# Editing a nanobody against a bacterial MoaD/ThiS family protein

The nanobody covers a surface of this bacterial MoaD/ThiS family protein built from several strands and their adjoining loops. All structures and effects here are computed, and none rests on a binding measurement.

Target: MGSKATLRSTHEKLKPMEIVLNVFGPETSLNQKISVEPETDSLRDVLRALSERTQGPWNRLIRPDLTLEKGCVILVNGRNILSLENLETKIQDGDEITLTVLVTGG

Starting nanobody: EVQLVESGGGLVQTGGSLRLSCTASGSLSNFSIMGWYRQVPGTQYELVAGITSRGNIFYEDSVKGRFTISRDNAKNTLYLQMNSLKPEDTGMYYCAGAEYGEERPSWGQGTQVTVSS

Folding the sequences together gives this model.
Amino acid sequence: MGSKATLRSTHEKLKPMEIVLNVFGPETSLNQKISVEPETDSLRDVLRALSERTQGPWNRLIRPDLTLEKGCVILVNGRNILSLENLETKIQDGDEITLTVLVTGG
Amino acid sequence: EVQLVESGGGLVQTGGSLRLSCTASGSLSNFSIMGWYRQVPGTQYELVAGITSRGNIFYEDSVKGRFTISRDNAKNTLYLQMNSLKPEDTGMYYCAGAEYGEERPSWGQGTQVTVSS
Repeated sequence: MGSKATLRSTHEKLKPMEIVLNVFGPETSLNQKISVEPETDSLRDVLRALSERTQGPWNRLIRPDLTLEKGCVILVNGRNILSLENLETKIQDGDEITLTVLVTGG
Repeated sequence: EVQLVESGGGLVQTGGSLRLSCTASGSLSNFSIMGWYRQVPGTQYELVAGITSRGNIFYEDSVKGRFTISRDNAKNTLYLQMNSLKPEDTGMYYCAGAEYGEERPSWGQGTQVTVSS
């Protein structure tokens, strides 16, 4: 499988991207560098790729239809995605994605 | 194992200011995220502000422009400067930190902030 080094910038899917994933809530925390292979660079496809991996605390916060559990928000580099492009927010290699609990209905 | 101790709470009038401090028993570099939660009696914990080890800072919308989170690594201390306080800011304020490799945050005991009208 690839016995000689070959540039992968041609004819390939998007390269794997590496994100820093944080989970920060009252009872749960995680910090992990995770490599994902989304179909596009949208947050939607990054979350889909995450949901296809082994179980993690993010699975309890993000429903299979990519909606959030009540009281959870997604931050990209500290910014709430509601102030960005929501699920269409573009994710770059090395971005920090934080899943956290905020006040509900308050 | 790392302990967090808050201080700086108290009673202030509407429009007043307080600075909360949270001193860690070890280096702040042990945390991937630190932040301030508050709890109004009878409610869930609310994340007020946070700072990641990479320096990304975030705030709850209701405190933006009034509260400032910061840290002093040499003193192993996290701060929350609270200005233009309102009665709805009343609550018990907790420092919390997510240590690398841990599955639960470390929490302090809390410091009471009471804002009178």

Numbering is sequential along each chain, not by an antibody scheme. Each mutant is compared with the reference, the best design so far.

## Mutant 1: T52F

Problem. The binder's Thr52, in CDR2, touches and hydrogen-bonds to target Glu96. Should I expect T52F to leave binding intact, or change it?

Solution. Leave it intact, by prediction; the reference stays. Phe52 lies against target Leu75 and Thr98, while binder Ser53 gains hydrogen bonds to target Asn31 and Glu96, perhaps offsetting the lost bond.

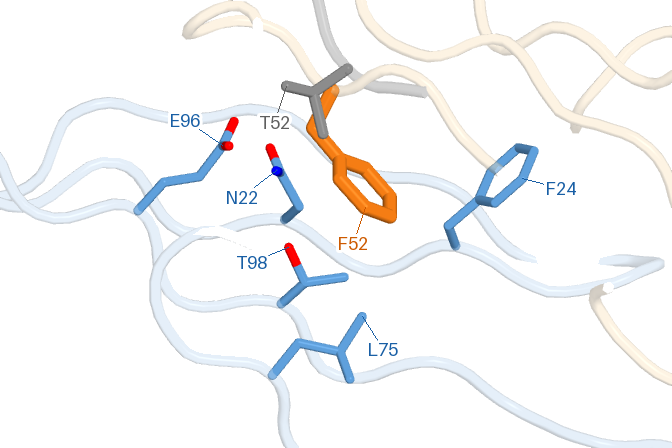
T52F near target Leu75, Glu96 and Thr98, with the old side chain gray, the new one orange and target residues blue. These views use one predicted model apiece and draw its polar contacts as dashes; the description keeps to bonds found in a majority of the models.

## Mutant 2: E102D

Problem. The binder's Glu102, in CDR3, hydrogen-bonds through its backbone to target Ser29. Predict the consequence of E102D for target engagement.

Solution. Probably stronger engagement, and E102D is carried forward. The shorter acid keeps the bond. Binder Tyr37 gains a hydrogen bond to target Val101's backbone, and binder Ile33 leaves target Asn22. No local contact explains the improvement.

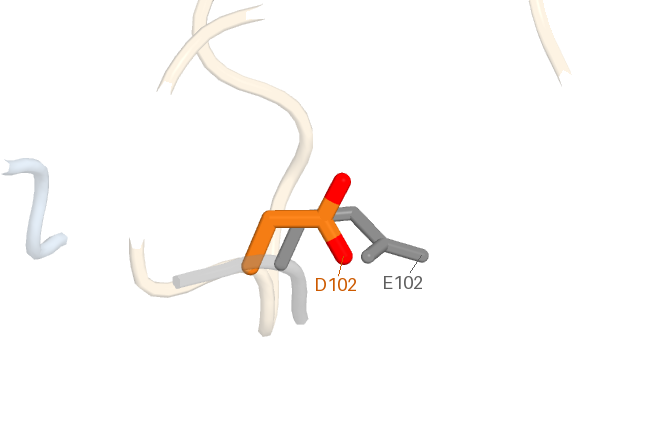
E102D, with no target residue close enough to draw.

## Mutant 3: Y100K

Problem. The binder's Tyr100, in CDR3, rests against target Asn31. Is binding preserved in the Y100K mutant?

Solution. Preserved and improved, the prediction says, so Y100K joins the reference. Lys100 only grazes Asn31, while binder Arg54 gains contact with target Val20. The ring appears dispensable, though the source of the gain is unclear.

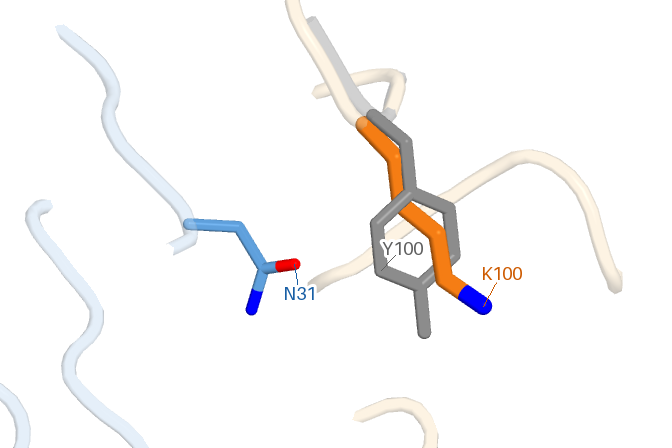
Y100K beside target Asn31.

## Mutant 4: I33N

Problem. The binder's Ile33, in CDR1, lies against target Phe24. Should I expect I33N to change binding?

Solution. Yes, predicted binding is much worse. Asn33 touches target Asn22 and Phe24 and hydrogen-bonds to the backbone of Val23 and Leu30, but framework contacts with the target's C-terminal tail are lost. The new bonds probably cannot repay burying a polar amide beside an aromatic ring.

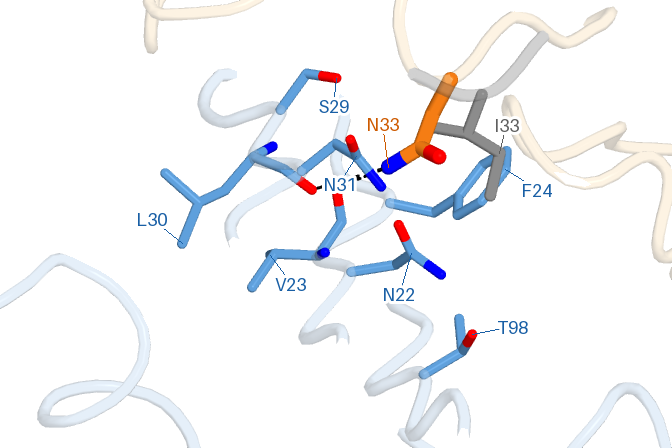
I33N among target Asn22, Val23, Phe24 and Leu30.

## Mutant 5: T52F

Problem. In the reference carrying E102D and Y100K, binder Thr52 still hydrogen-bonds to target Glu96. Predict the consequence of T52F here.

Solution. Probably much weaker engagement. Phe52 touches target Phe24, Leu75 and Thr98, and binder Ser53 gains the same bonds as before, but binder Tyr37, Gln44 and Tyr45 lose contacts with the target's tail. The ring may shift the pose: an edit tolerated in one background can be costly in another.

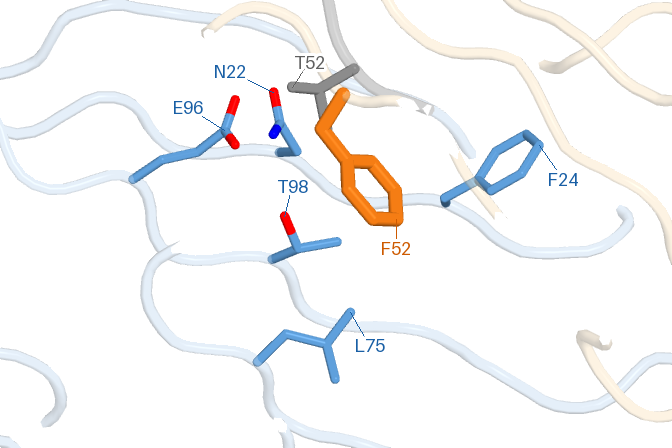
T52F near target Phe24, Leu75, Glu96 and Thr98.

## Mutant 6: N56T

Problem. The binder's Asn56, in CDR2, touches target Asn77 and hydrogen-bonds to target Glu96. Is binding preserved with N56T?

Solution. No, it is predicted to fall sharply. Thr56 meets target Gly78 instead, and some contacts with the target's tail disappear. Threonine is polar too, but probably too short to reach the carboxylate.

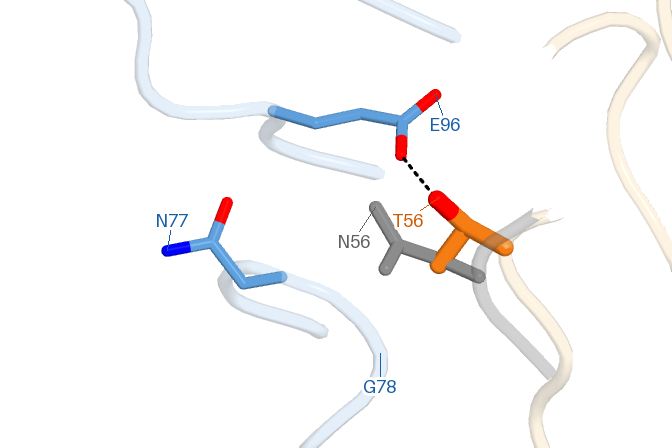
N56T near target Asn77, Gly78 and Glu96.

## Mutant 7: S32N

Problem. The binder's Ser32, in CDR1, sits against target Asn31. Should I expect S32N to leave binding intact?

Solution. No, expect a change for the worse. Asn32 keeps the contact and adds a hydrogen bond to Asn31, and binder Pro105 gains contact with target Phe24 and Ser29. These additions do not explain the decline.

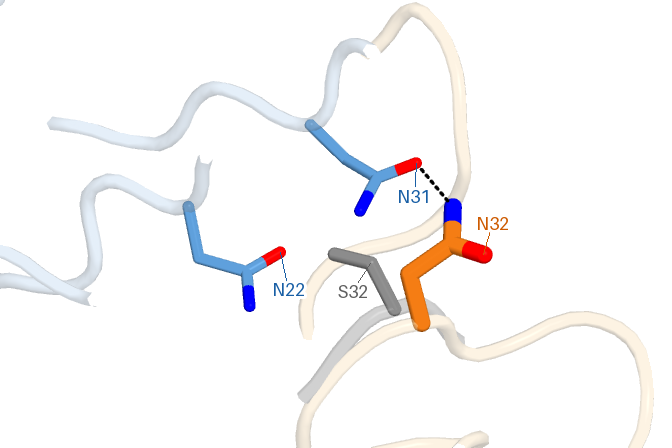
S32N beside target Asn22 and Asn31.

## Mutant 8: R104P

Problem. The binder's Arg104, in CDR3, hydrogen-bonds through its backbone to target Ser29. Predict the consequence of R104P.

Solution. Probably far weaker engagement. Pro104 only brushes target Glu27 and Ser29. Binder Asp102 also loses its bond to Ser29, although binder Glu103 gains one. Proline lacks an amide hydrogen and restricts the backbone, which likely disturbs the loop's fit.

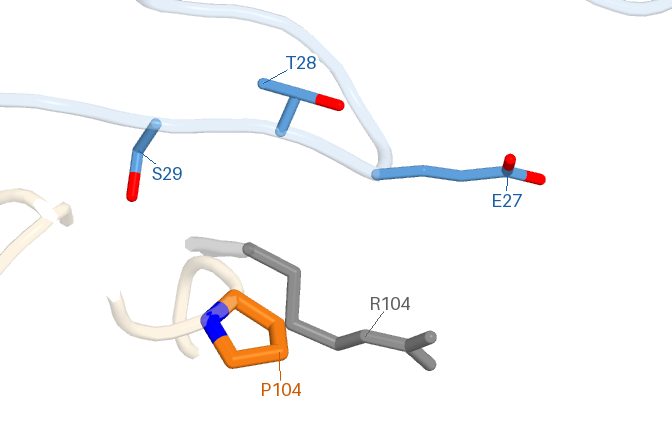
R104P near target Glu27, Thr28 and Ser29.

## Mutant 9: R54L

Problem. The binder's Arg54, in CDR2, touches target Val20 and Glu96 and hydrogen-bonds to the backbone of Gly94. Is binding preserved with R54L?

Solution. Yes, essentially preserved in the prediction, and the reference stays. Leu54 keeps the Val20 and Glu96 contacts without the hydrogen bond, suggesting that neither that bond nor the positive charge is essential.

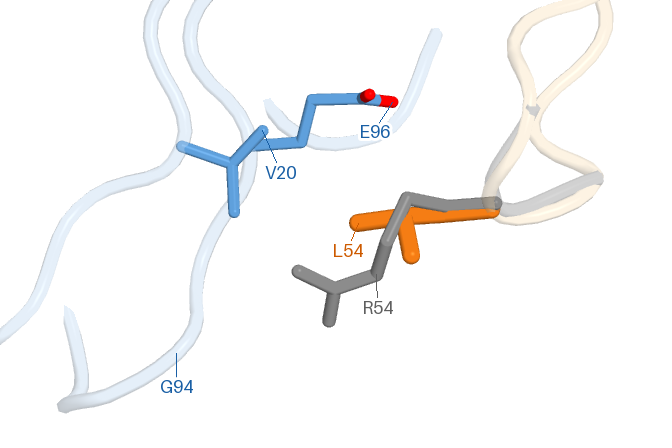
R54L near target Val20, Gly94 and Glu96.

## Mutant 10: R54S

Problem. Binder Arg54 again starts in contact with target Val20, Gly94 and Glu96. Should I expect R54S to change binding?

Solution. Yes, predicted binding is worse. Ser54 hydrogen-bonds to Glu96 but gives up the packing, and binder Tyr45 loses contacts with the target's tail. Serine may be too small to cover this patch.

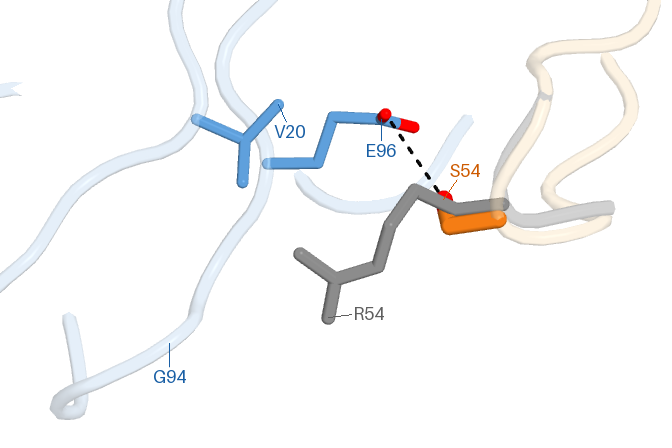
R54S near target Val20, Gly94 and Glu96.

## Mutant 11: A98L

Problem. The binder's Ala98, in CDR3, sits against target Phe24. Predict the consequence of A98L.

Solution. Probably much weaker engagement. The mutant cannot be placed reliably on the target, so its contacts are unknown. A plausible reading is that the space beside Phe24 fits a methyl group but not leucine.

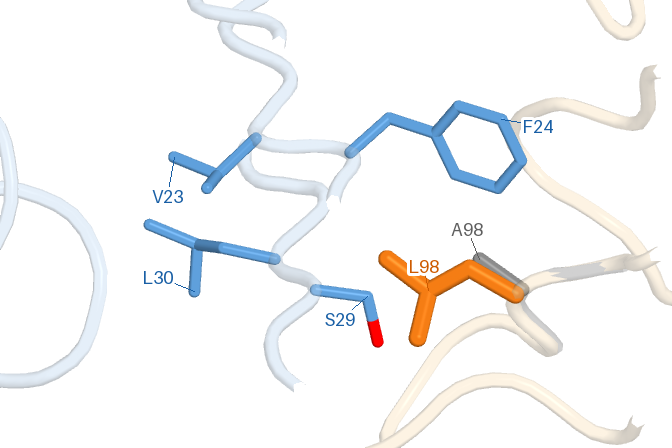
A98L laid onto the reference's pose, near target Val23, Phe24, Ser29 and Leu30.

## Mutant 12: A96I

Problem. The binder's Ala96, at the base of CDR3, makes only glancing contact with target Phe24. Is binding preserved with A96I?

Solution. Preserved and improved, by prediction, and A96I enters the reference. Ile96 now sits against Phe24, and binder Phe58 also gains contact with that ring. The larger hydrophobic side chain probably fills a gap left by alanine.

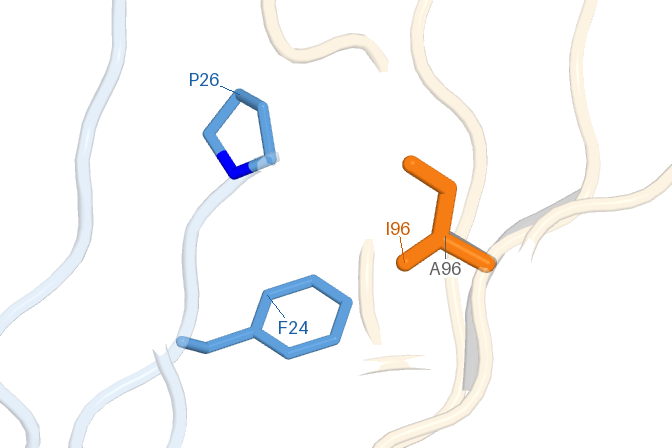
A96I near target Phe24 and Pro26.

## Mutant 13: A98H

Problem. Binder Ala98 still touches target Phe24. Should I expect A98H to leave binding intact?

Solution. No, expect it to be far worse. His98 touches target Phe24 and Ser29 and hydrogen-bonds to the backbone of Val23 and Gly25. As with leucine, bulk seems the likely problem, and polar bonds do not compensate.

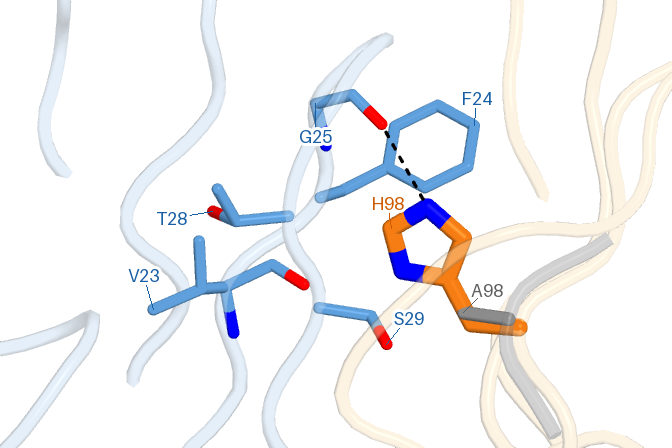
A98H among target Val23, Phe24, Gly25 and Ser29.

## Mutant 14: E103N

Problem. The binder's Glu103, in CDR3, shares a backbone-to-backbone hydrogen bond with target Ser29 and touches target Pro57. Predict the consequence of E103N.

Solution. Probably no real change in engagement, so the reference stays. Asn103 keeps the backbone bond and leaves Pro57, suggesting that the charge and that contact contribute little.

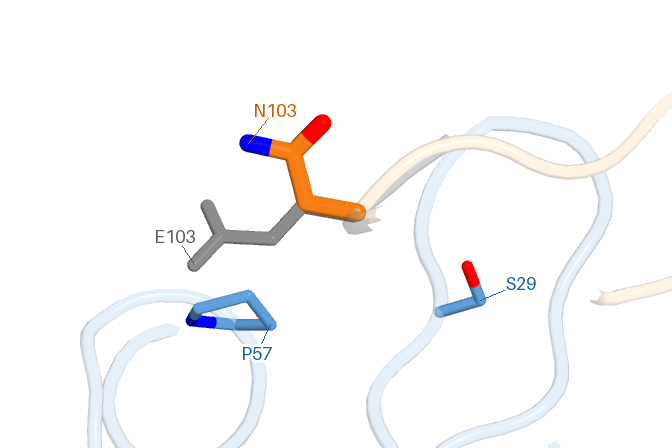
E103N near target Ser29 and Pro57.

## Mutant 15: I96Y

Problem. The binder's Ile96 rests against target Phe24. Is binding preserved with I96Y?

Solution. No, the predicted loss is large. Tyr96 only skims target Phe24, Gly25 and Ser29. Contacts rearrange elsewhere, and binder Thr52 loses its bond to target Glu96. Tyrosine probably overfills the space that isoleucine fits.

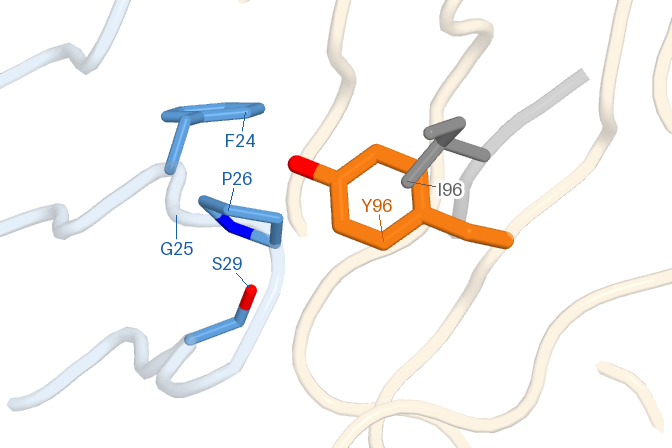
I96Y near target Phe24, Gly25, Pro26 and Ser29.

## Mutant 16: R54N

Problem. Binder Arg54 still lies against target Val20 and Glu96 and bonds to Gly94's backbone. Should I expect R54N to change binding?

Solution. Expect it to stay about the same; the reference is kept. Asn54 loses Val20 and Gly94 but both touches and hydrogen-bonds to Glu96. Leucine also keeps packing against Glu96 and serine does not, so that contact may be what matters.

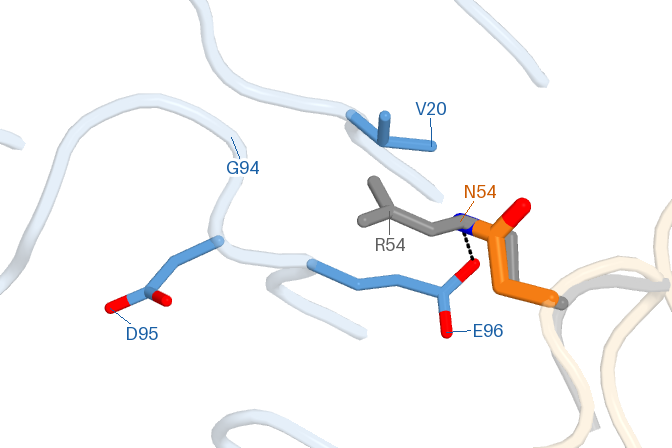
R54N near target Val20, Gly94, Asp95 and Glu96.

## Mutant 17: F58E

Problem. The binder's Phe58, in CDR2, lies against target Phe24 and Leu75. Predict the consequence of F58E.

Solution. Probably far weaker engagement. Glu58 touches target Leu75 and hydrogen-bonds to target Thr100, but loses Phe24. Placing a charge on this hydrophobic patch likely costs more than the bond returns.

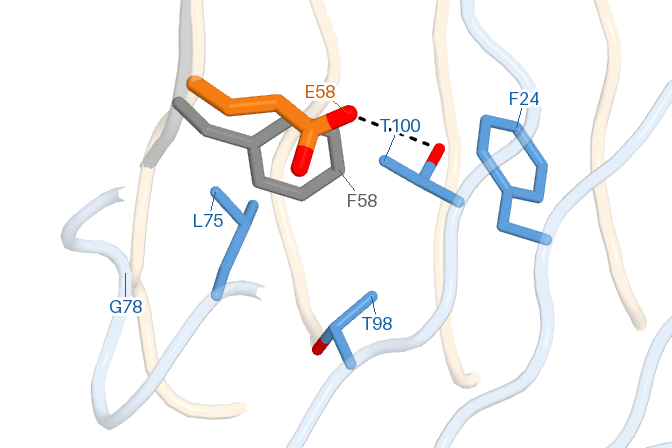
F58E near target Phe24, Leu75 and Thr100.

## Mutant 18: T52Y

Problem. Binder Thr52 retains its contact and hydrogen bond with target Glu96. Is binding preserved with T52Y?

Solution. No, it is predicted to be reduced. Tyr52 touches target Gly78 and Glu96, but its hydrogen bond goes to target Thr98. Threonine's hydroxyl seems better placed, and neither aromatic replacement offers an advantage.

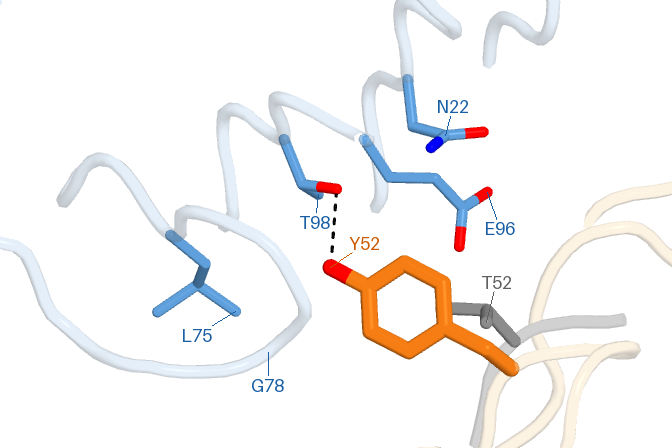
T52Y near target Gly78, Glu96 and Thr98.

## Mutant 19: E103W

Problem. Binder Glu103 pairs its backbone with that of target Ser29 and touches target Pro57. Should I expect E103W to change binding?

Solution. Yes, predicted binding is much worse. Trp103 keeps the backbone bond but leaves Pro57. Binder Arg104 loses its bond to Ser29, and binder Ala98 and Ile33 lose target Phe24 and Asn22, respectively. Since asparagine is tolerated, the bulky ring probably displaces the loop.

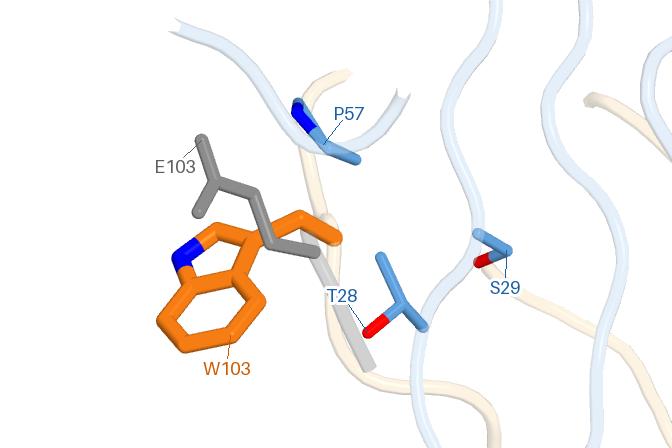
E103W near target Thr28, Ser29 and Pro57.

## The final design

The best design carries E102D, Y100K and A96I. It is predicted to bind far better than the starting nanobody, with a confidently modelled interface.

Final nanobody: EVQLVESGGGLVQTGGSLRLSCTASGSLSNFSIMGWYRQVPGTQYELVAGITSRGNIFYEDSVKGRFTISRDNAKNTLYLQMNSLKPEDTGMYYCIGAEKGDERPSWGQGTQVTVSS

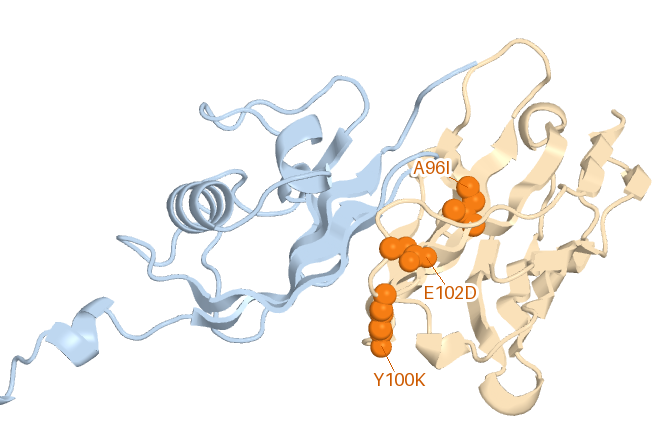
The final complex, with the target pale blue, the binder pale orange and side chains that differ from the start as orange spheres.

## What this target wants

The predictions favor a close hydrophobic fit around target Phe24: isoleucine at binder positions 33 and 96, phenylalanine at 58 and a small alanine at 98. Polar replacements at 33 and 58 fare badly, as do tyrosine at 96 and larger residues at 98.

Around target Glu96, they favor the hydrogen bonds of binder Thr52 and Asn56, with arginine, leucine or asparagine at 54 rather than serine. Near target Asn31, they prefer serine to asparagine at binder position 32, and lysine to tyrosine at 100.

Target Ser29 is held by the backbone of binder residues 102 to 104. The predictions favor aspartate at 102 and glutamate or asparagine at 103, and disfavor tryptophan at 103 and proline at 104.

Binder Tyr37, Gln44, Tyr45 and Leu47 hold the target's tail, and Pro105 and Trp107 meet target Pro26. These positions go unedited, but several weaker mutants lose tail contacts, so that grip seems worth preserving. Throughout, a new hydrogen bond is no guarantee of better predicted binding, especially when it comes with extra bulk or lost packing.